Changing a helical minibinder against a Saprospira grandis repeat domain

A protein surface made of β-strands and an adjoining loop poses a mixed chemical problem. On this target, a conserved repeat domain protein from Saprospira grandis, the strands offered small nonpolar side chains interspersed with aromatic rings, while the loop crowded acidic, basic and aromatic groups around a glycine. A binder had to cover the nonpolar surface without stranding charges or backbone groups that would otherwise be bonded to water.

The target sequence, which may be one domain of the full protein, was: MQDSSIVVKMEKPRNAAAPTAFTPNNDGNNDRFFIQGDEKVEQVLVFRVYDRWGELVYEGVDLDPNDPQQGWDGSFKGKPMNSGVYAWYAEVLYIDGETAVIKGAVNLLR

The starting design, a minibinder of 67 residues, was: MEKQDEELFEEIEELGEEIEKKPSSEELYHKMAFLEIIYDIAVENDNKEMMEMAKSYIKIIKKKLKQ

Here is the predicted structure of the unmutated complex.
Amino acid sequence: MQDSSIVVKMEKPRNAAAPTAFTPNNDGNNDRFFIQGDEKVEQVLVFRVYDRWGELVYEGVDLDPNDPQQGWDGSFKGKPMNSGVYAWYAEVLYIDGETAVIKGAVNLLR
Amino acid sequence: MEKQDEELFEEIEELGEEIEKKPSSEELYHKMAFLEIIYDIAVENDNKEMMEMAKSYIKIIKKKLKQ
């Protein structure tokens, strides 16, 4: 009797996720916000970040997962964005050819 | 956490005013995508007021996109 409470996604252990916070302060740690994934994640087809007014402040297409250089540095139009909560959306491609949409929020902390 | 949610929720009222200003279709699609994310956050926080507000704005946007 296993816990069935976690079974929902276990038949395809394809984890793609993003952190809940990052600190784009140029100290070399958590300076970029990017999609992370295990070996089943082949590509991030689209990755978008929105500010609190629903305006698009970052977009990437055909990105590699786990690559901070292919992530958001917390700036828009050359200006650092304010600390606060931002919404994000991504579509990921798995190695079996299936795709999924994942989405959430992230705290930009300065 | 509650402070971050409060900040986000205060700004969502301003979003309602932006929707009334007749944004372009592209802008409306982005705002709708944003609101769908807000809805999911509200569900995680069991914030029924925000769930209903996000649903209401999405419905308004869908109506505007149909003309």

Nothing here was measured in a laboratory: all structures and effects on binding were predicted by computation. A script chose the changes, and each mutant was made from the current lead, the best design up to that point, and compared with it. The starting design was the first lead, although it could not be placed on the target with confidence.

The first mutant combined Q4->E in the binder's first helix with I41->E in its second, and it ranked worse. Neither it nor the starting design had a reliable position on the target, so there were no contacts to compare. Both changes added negative charge, and one also removed a nonpolar side chain, but their effects could not be separated. The pair was dropped.

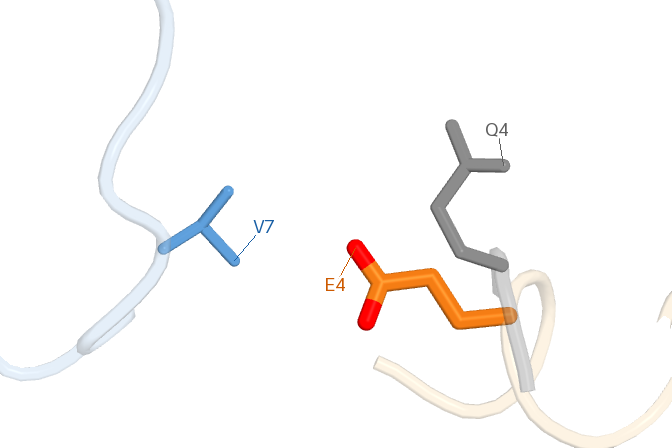
Q4->E near target V7, with the old binder laid onto the new pose; in the close-ups the old side chain is gray, the new one orange and the target's residues blue. Dashes in these pictures mark polar contacts in a single prediction; only those that persist from model to model count as bonds in the text.

F34->G, in the second helix, was predicted to weaken binding. The placement was uncertain before and after, leaving only general chemistry as a guide. Glycine removes the whole aromatic side chain and tends to destabilize a helix, and either could have contributed. F34 stayed.

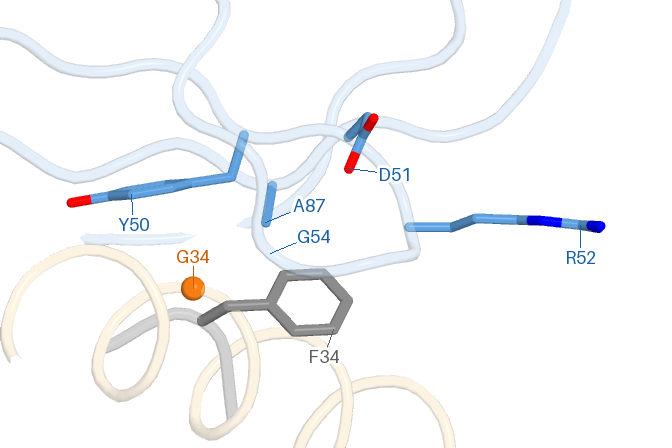
F34->G with target Y50, D51, R52, G54 and A87.

For I37->M, about a turn farther along that helix, the predicted effect was negative. Methionine is also nonpolar, but it is unbranched and more flexible than isoleucine. With no trustworthy arrangement of the complex, the result could not be traced to a contact, and the change was discarded.

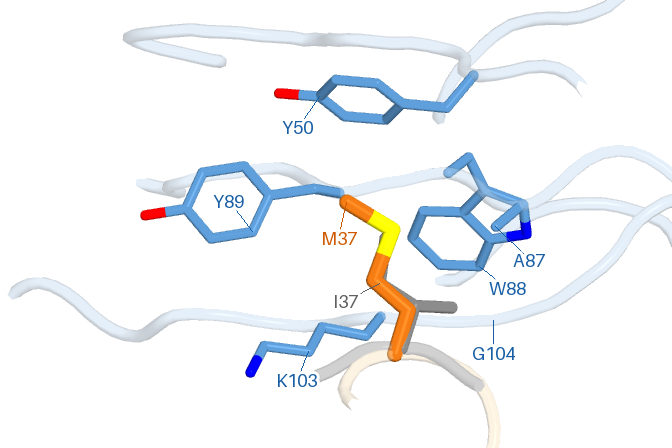
I37->M with target Y50, A87, W88, Y89, K103 and G104.

Making K31->S and F34->A together, both in the second helix, gave a mutant that ranked worse. It exchanged a long positive side chain and an aromatic ring for small groups, and the binder still had no settled position. Neither change could be blamed individually, and neither was kept.

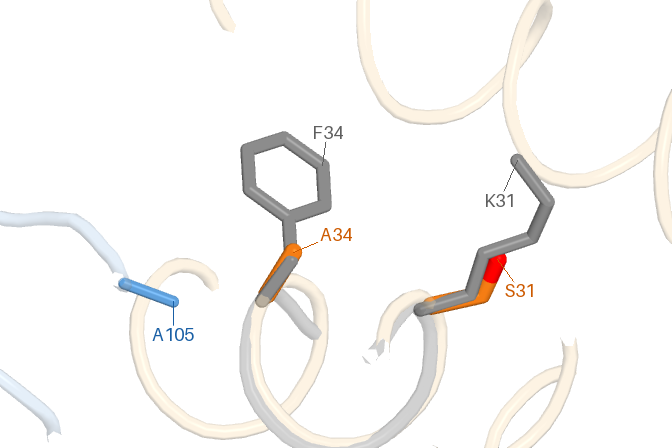
K31->S and F34->A with target A105, the old binder laid onto the new pose.

I37->V was predicted to weaken binding. Valine preserves the branching of isoleucine with one carbon fewer, so this was a conservative change to the second helix. Once again there were no dependable contacts to explain the result, and the starting design remained the current lead.

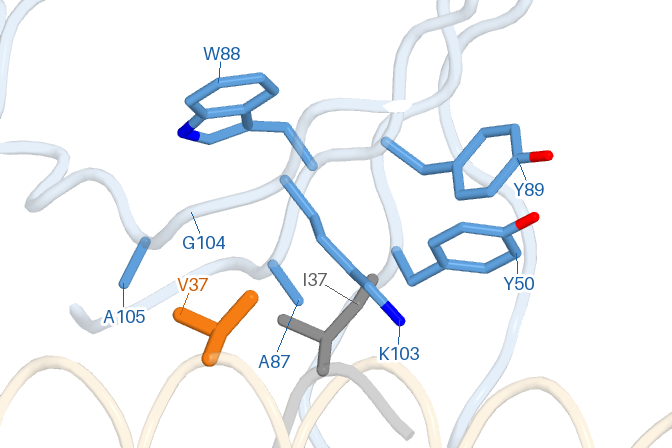
I37->V with target Y50, A87, W88, Y89, K103, G104 and A105.

E11->D, in the first helix, was predicted to strengthen binding greatly. The complex now had a confident arrangement, in which binder D11 packed against R52 in the target's loop and formed a salt bridge with it. Aspartate carries the same charge as glutamate on a side chain one methylene shorter, and that reach may have suited the arginine better. This was only an inference, since E11 had no reliable contacts for comparison. The mutant became the current lead.

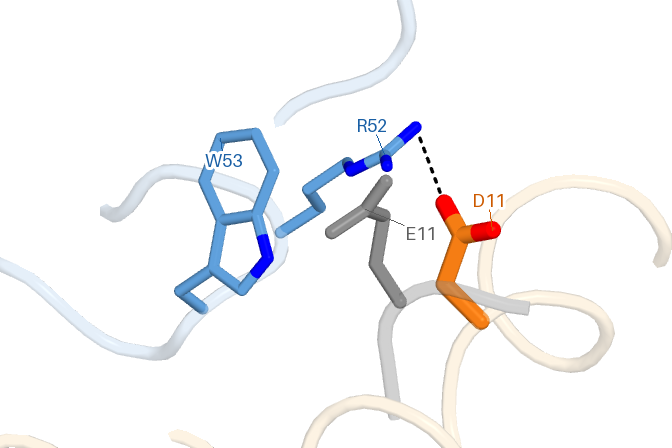
E11->D with target R52 and W53.

With F34->Y in the second helix, the predicted effect was positive. The phenylalanine had lain against target Y50, R52, G54 and A87, spanning strand and loop, and the tyrosine touched the same residues. Elsewhere, binder I37 gained packing against target W88 and binder I41 against target A105, while binder Q4 lost a hydrogen bond to the backbone of A105.

Tyrosine keeps the flat ring and adds a polar edge, a plausible match for a patch that is partly aromatic and partly charged. Its hydroxyl showed no hydrogen bond to the target, however, so the gain may have come from a small shift in how the helix sat. Y34 joined D11 in the current lead.

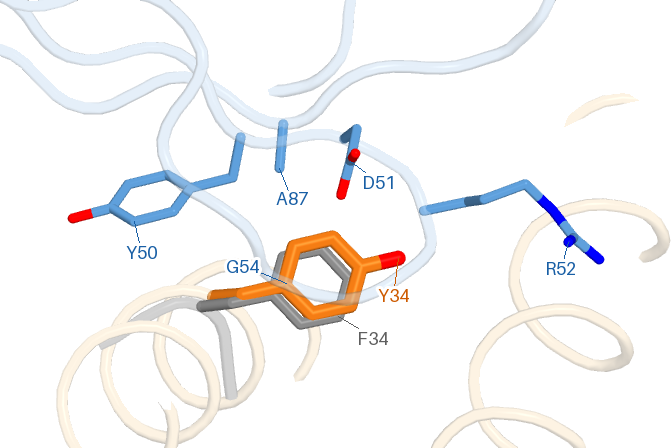
F34->Y with target Y50, D51, R52, G54 and A87.

A mutant carrying L15->W in the first helix and K31->Y in the second ranked far worse. In the current lead, binder L15 packed against target W53. Binder K31 hydrogen-bonded to the backbone of W53, packed against G54 with a hydrogen bond between their backbones, and formed a salt bridge with target E55. The mutant could no longer be placed confidently. The large rings may have crowded the loop, or the loss of the lysine's polar contacts may have mattered more. Both changes were rejected.

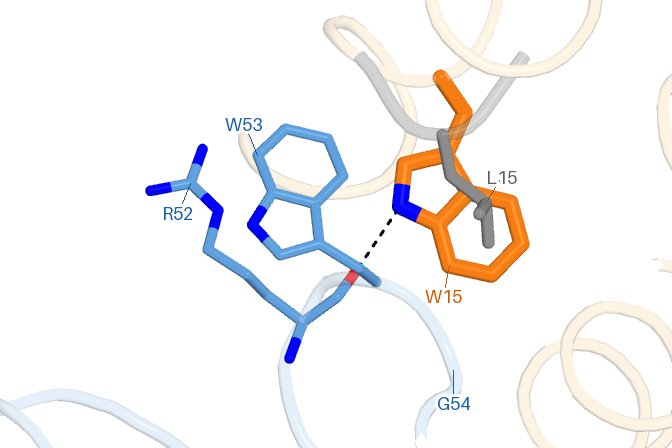
L15->W with target R52, W53 and G54.

The pairing of A33->R and E36->R, both in the second helix, was predicted to weaken binding sharply. Binder A33 had packed against target Y50, whereas binder E36 only grazed target K103. With the arginines in place, the binding arrangement became uncertain. A long side chain may not have fitted where alanine met the tyrosine ring, and positive charge near K103 may have been repelled, but the double change could not distinguish these explanations. The current lead stood.

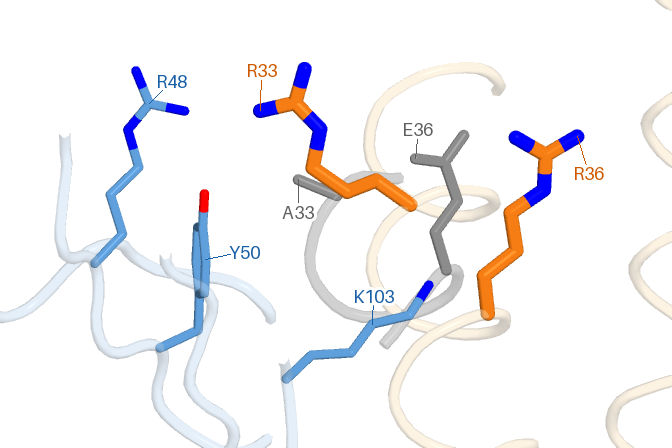
A33->R and E36->R with target R48, Y50 and K103.

K31->E, a charge reversal in the second helix, had a strongly negative predicted effect. The lysine's hydrogen bonds to the target loop and its salt bridge with E55 disappeared, and the glutamate merely brushed W53 and G54. Binder E14 picked up packing against W53, which evidently did not compensate. Lysine can donate a hydrogen bond to a backbone carbonyl and pair with an acid, while a charged glutamate can do neither and would probably be repelled by E55. K31 was retained.

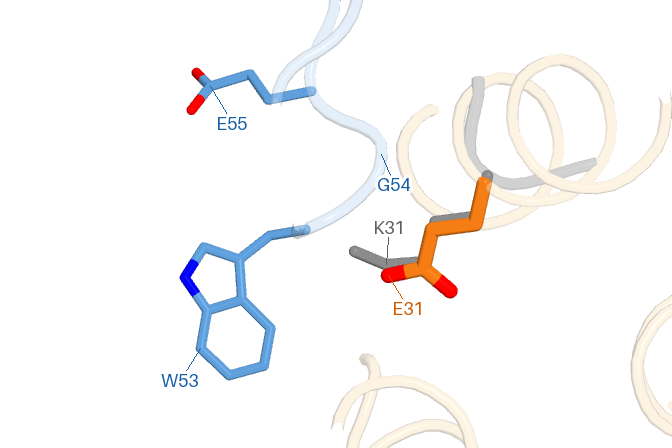
K31->E with target W53, G54 and E55.

After L8->H in the first helix, the design ranked worse. The leucine had packed against V85 on a target strand, but the histidine made no persistent contact with the target, and binder Q4 lost its own packing against V85. An exposed valine offers only hydrocarbon, so the more polar histidine was probably a poorer cover for it. The current lead kept L8.

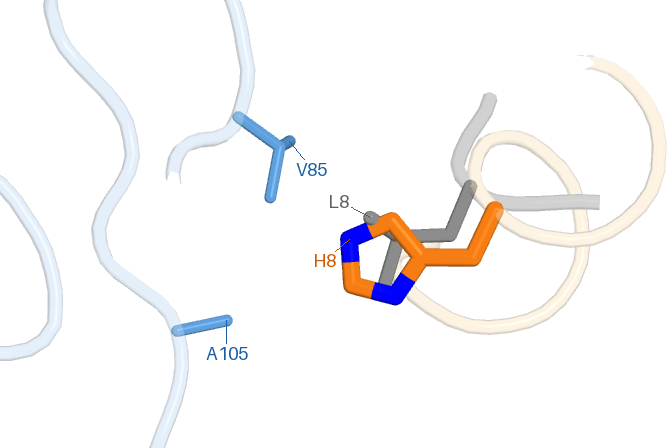
L8->H with target V85 and A105.

D11->W, in the first helix, was predicted to weaken binding. The tryptophan still packed against target R52, but the salt bridge was gone. Binder Q4 gained hydrogen bonds to the backbones of target T20 and A105, and binder Y34 gained one to the backbone of R52. Meanwhile, binder K31 lost its backbone hydrogen bond with target G54, and binder I41 lost contact with A105. New hydrogen bonds thus did not guarantee a better design, and the ring seemed a poor substitute for the charge pair. The change was not adopted.

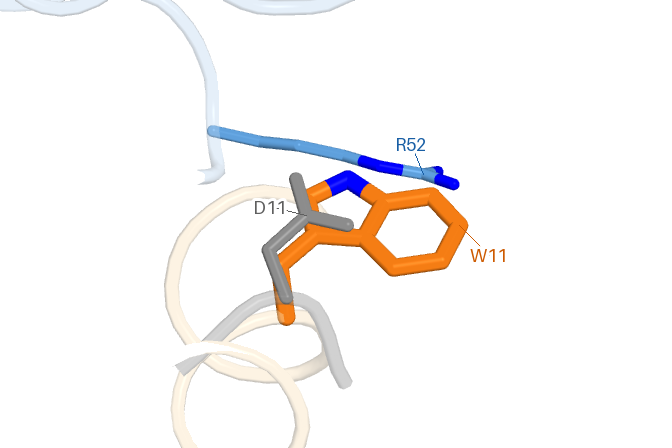
D11->W with target R52.

The predicted effect of D11->A at the same position was negative as well. Alanine kept some packing against target R52 without the salt bridge, and binder Q4 gained a hydrogen bond to target N107. Since both a large and a small neutral residue ranked below aspartate, charge probably mattered here. The earlier result with glutamate suggested that the charge also had to be held at the appropriate distance. D11 stayed in the current lead.

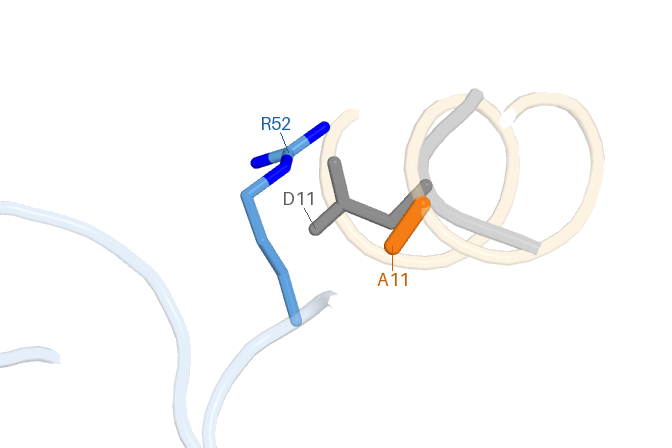
D11->A with target R52.

Introducing E36->W and I41->Y into the second helix was predicted to weaken binding considerably. Binder E36 had been at the fringe of target K103, and binder I41 had packed against target G104 and A105. The mutant had no dependable placement. Glycine and alanine let a helix approach a strand closely, so a tyrosine might have held the two apart, though the tryptophan could equally have been responsible. Neither change was carried forward.

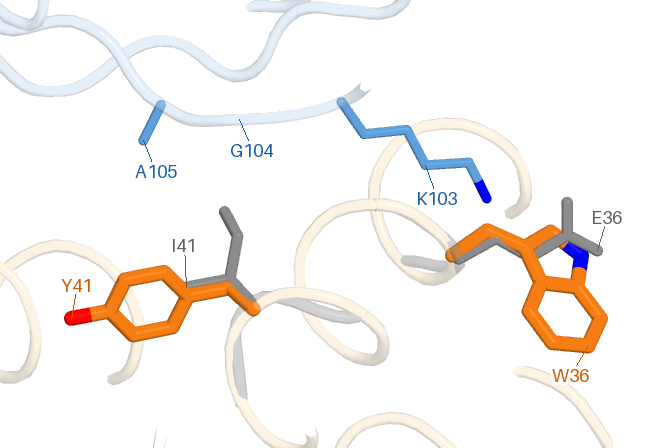
E36->W and I41->Y with target K103, G104 and A105, the mutant laid onto the earlier design's pose.

E7->K in the first helix, combined with E36->Y in the second, ranked worse. The lysine packed against target V85 as the glutamate had, and position 36 still made only glancing contact with target K103. These contacts did not explain the decline. The pair did make the binder less negative, which might have mattered near the target's basic residues. Both glutamates were kept.

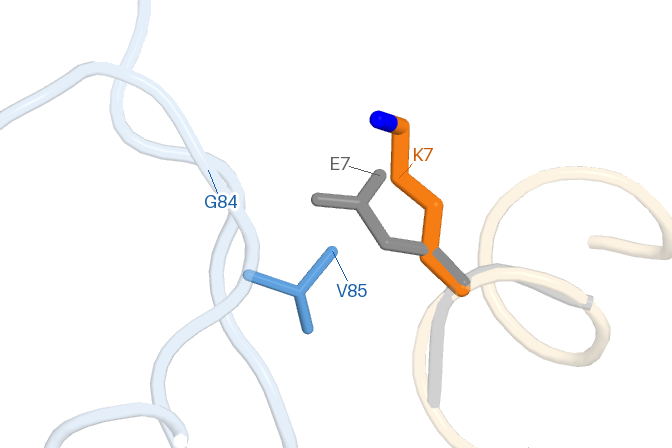
E7->K with target G84 and V85.

Together, E14->D in the first helix and H30->S in the second were predicted to strengthen binding. Binder D14 preserved the salt bridge that E14 had made with target R52 and added packing against W53. Binder H30 had packed against target L56, whereas S30 hydrogen-bonded to the backbone of target G54. Shorter side chains may have let the binder sit more snugly against the loop, where glycine leaves the backbone accessible to a small hydroxyl group. The credit could not be divided between the changes, and both entered the current lead.

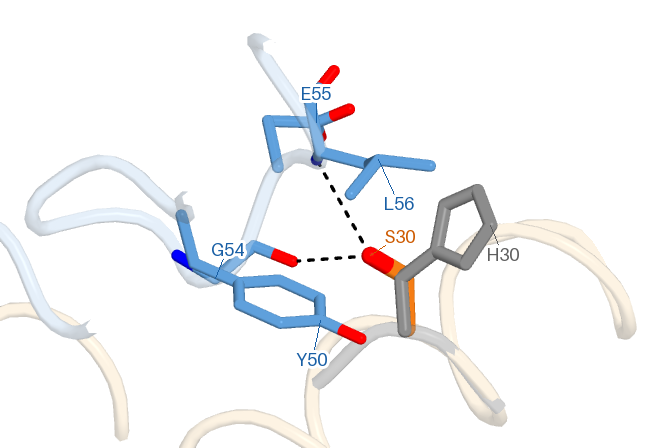
H30->S with target Y50, G54, E55 and L56.

That mutant was the best design overall. It carried E11->D, E14->D, H30->S and F34->Y, ranked far better than the start, and had a confidently predicted interface.

Its sequence was: MEKQDEELFEDIEDLGEEIEKKPSSEELYSKMAYLEIIYDIAVENDNKEMMEMAKSYIKIIKKKLKQ

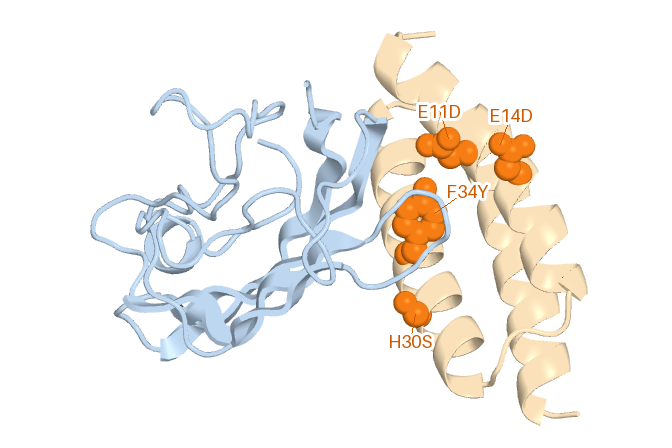
The whole final complex, with the target pale blue, the binder pale orange and the side chains that differ from the start shown as orange spheres.

At the target's loop, the predictions favored short acids facing R52, supplied by binder D11 and D14, with the clearest evidence at position 11. Binder D14, L15 and E18 packed against target W53, while S30 and K31 hydrogen-bonded to the backbones of G54 and W53, respectively. Lysine was strongly preferred to glutamate at position 31, although its salt bridge with target E55 was absent from the final model and so did not appear essential.

Across the strands, the predictions favored an aromatic ring at binder position 34, with tyrosine ahead of phenylalanine, surrounded by compact nonpolar side chains. Binder A33 met target Y50, I37 covered Y50, A87, Y89 and K103, and I41 lay over G104 and A105. Binder L8 covered target V85 with help from Q4 and E7, and binder D40, which was never varied, formed a salt bridge with target K103.

The predictions argued against removing the charge at binder position 11, reversing it at 31, putting histidine at 8, stripping the ring from 34, or replacing I37 with methionine or valine, though those losses at 34 and 37 were seen only in uncertain poses. Bulky pairs at 15 and 31, 33 and 36, or 36 and 41 fared especially badly, with individual blame unresolved. Overall, the models favored short polar groups and a lysine against the loop, and closely fitted nonpolar side chains against the strands.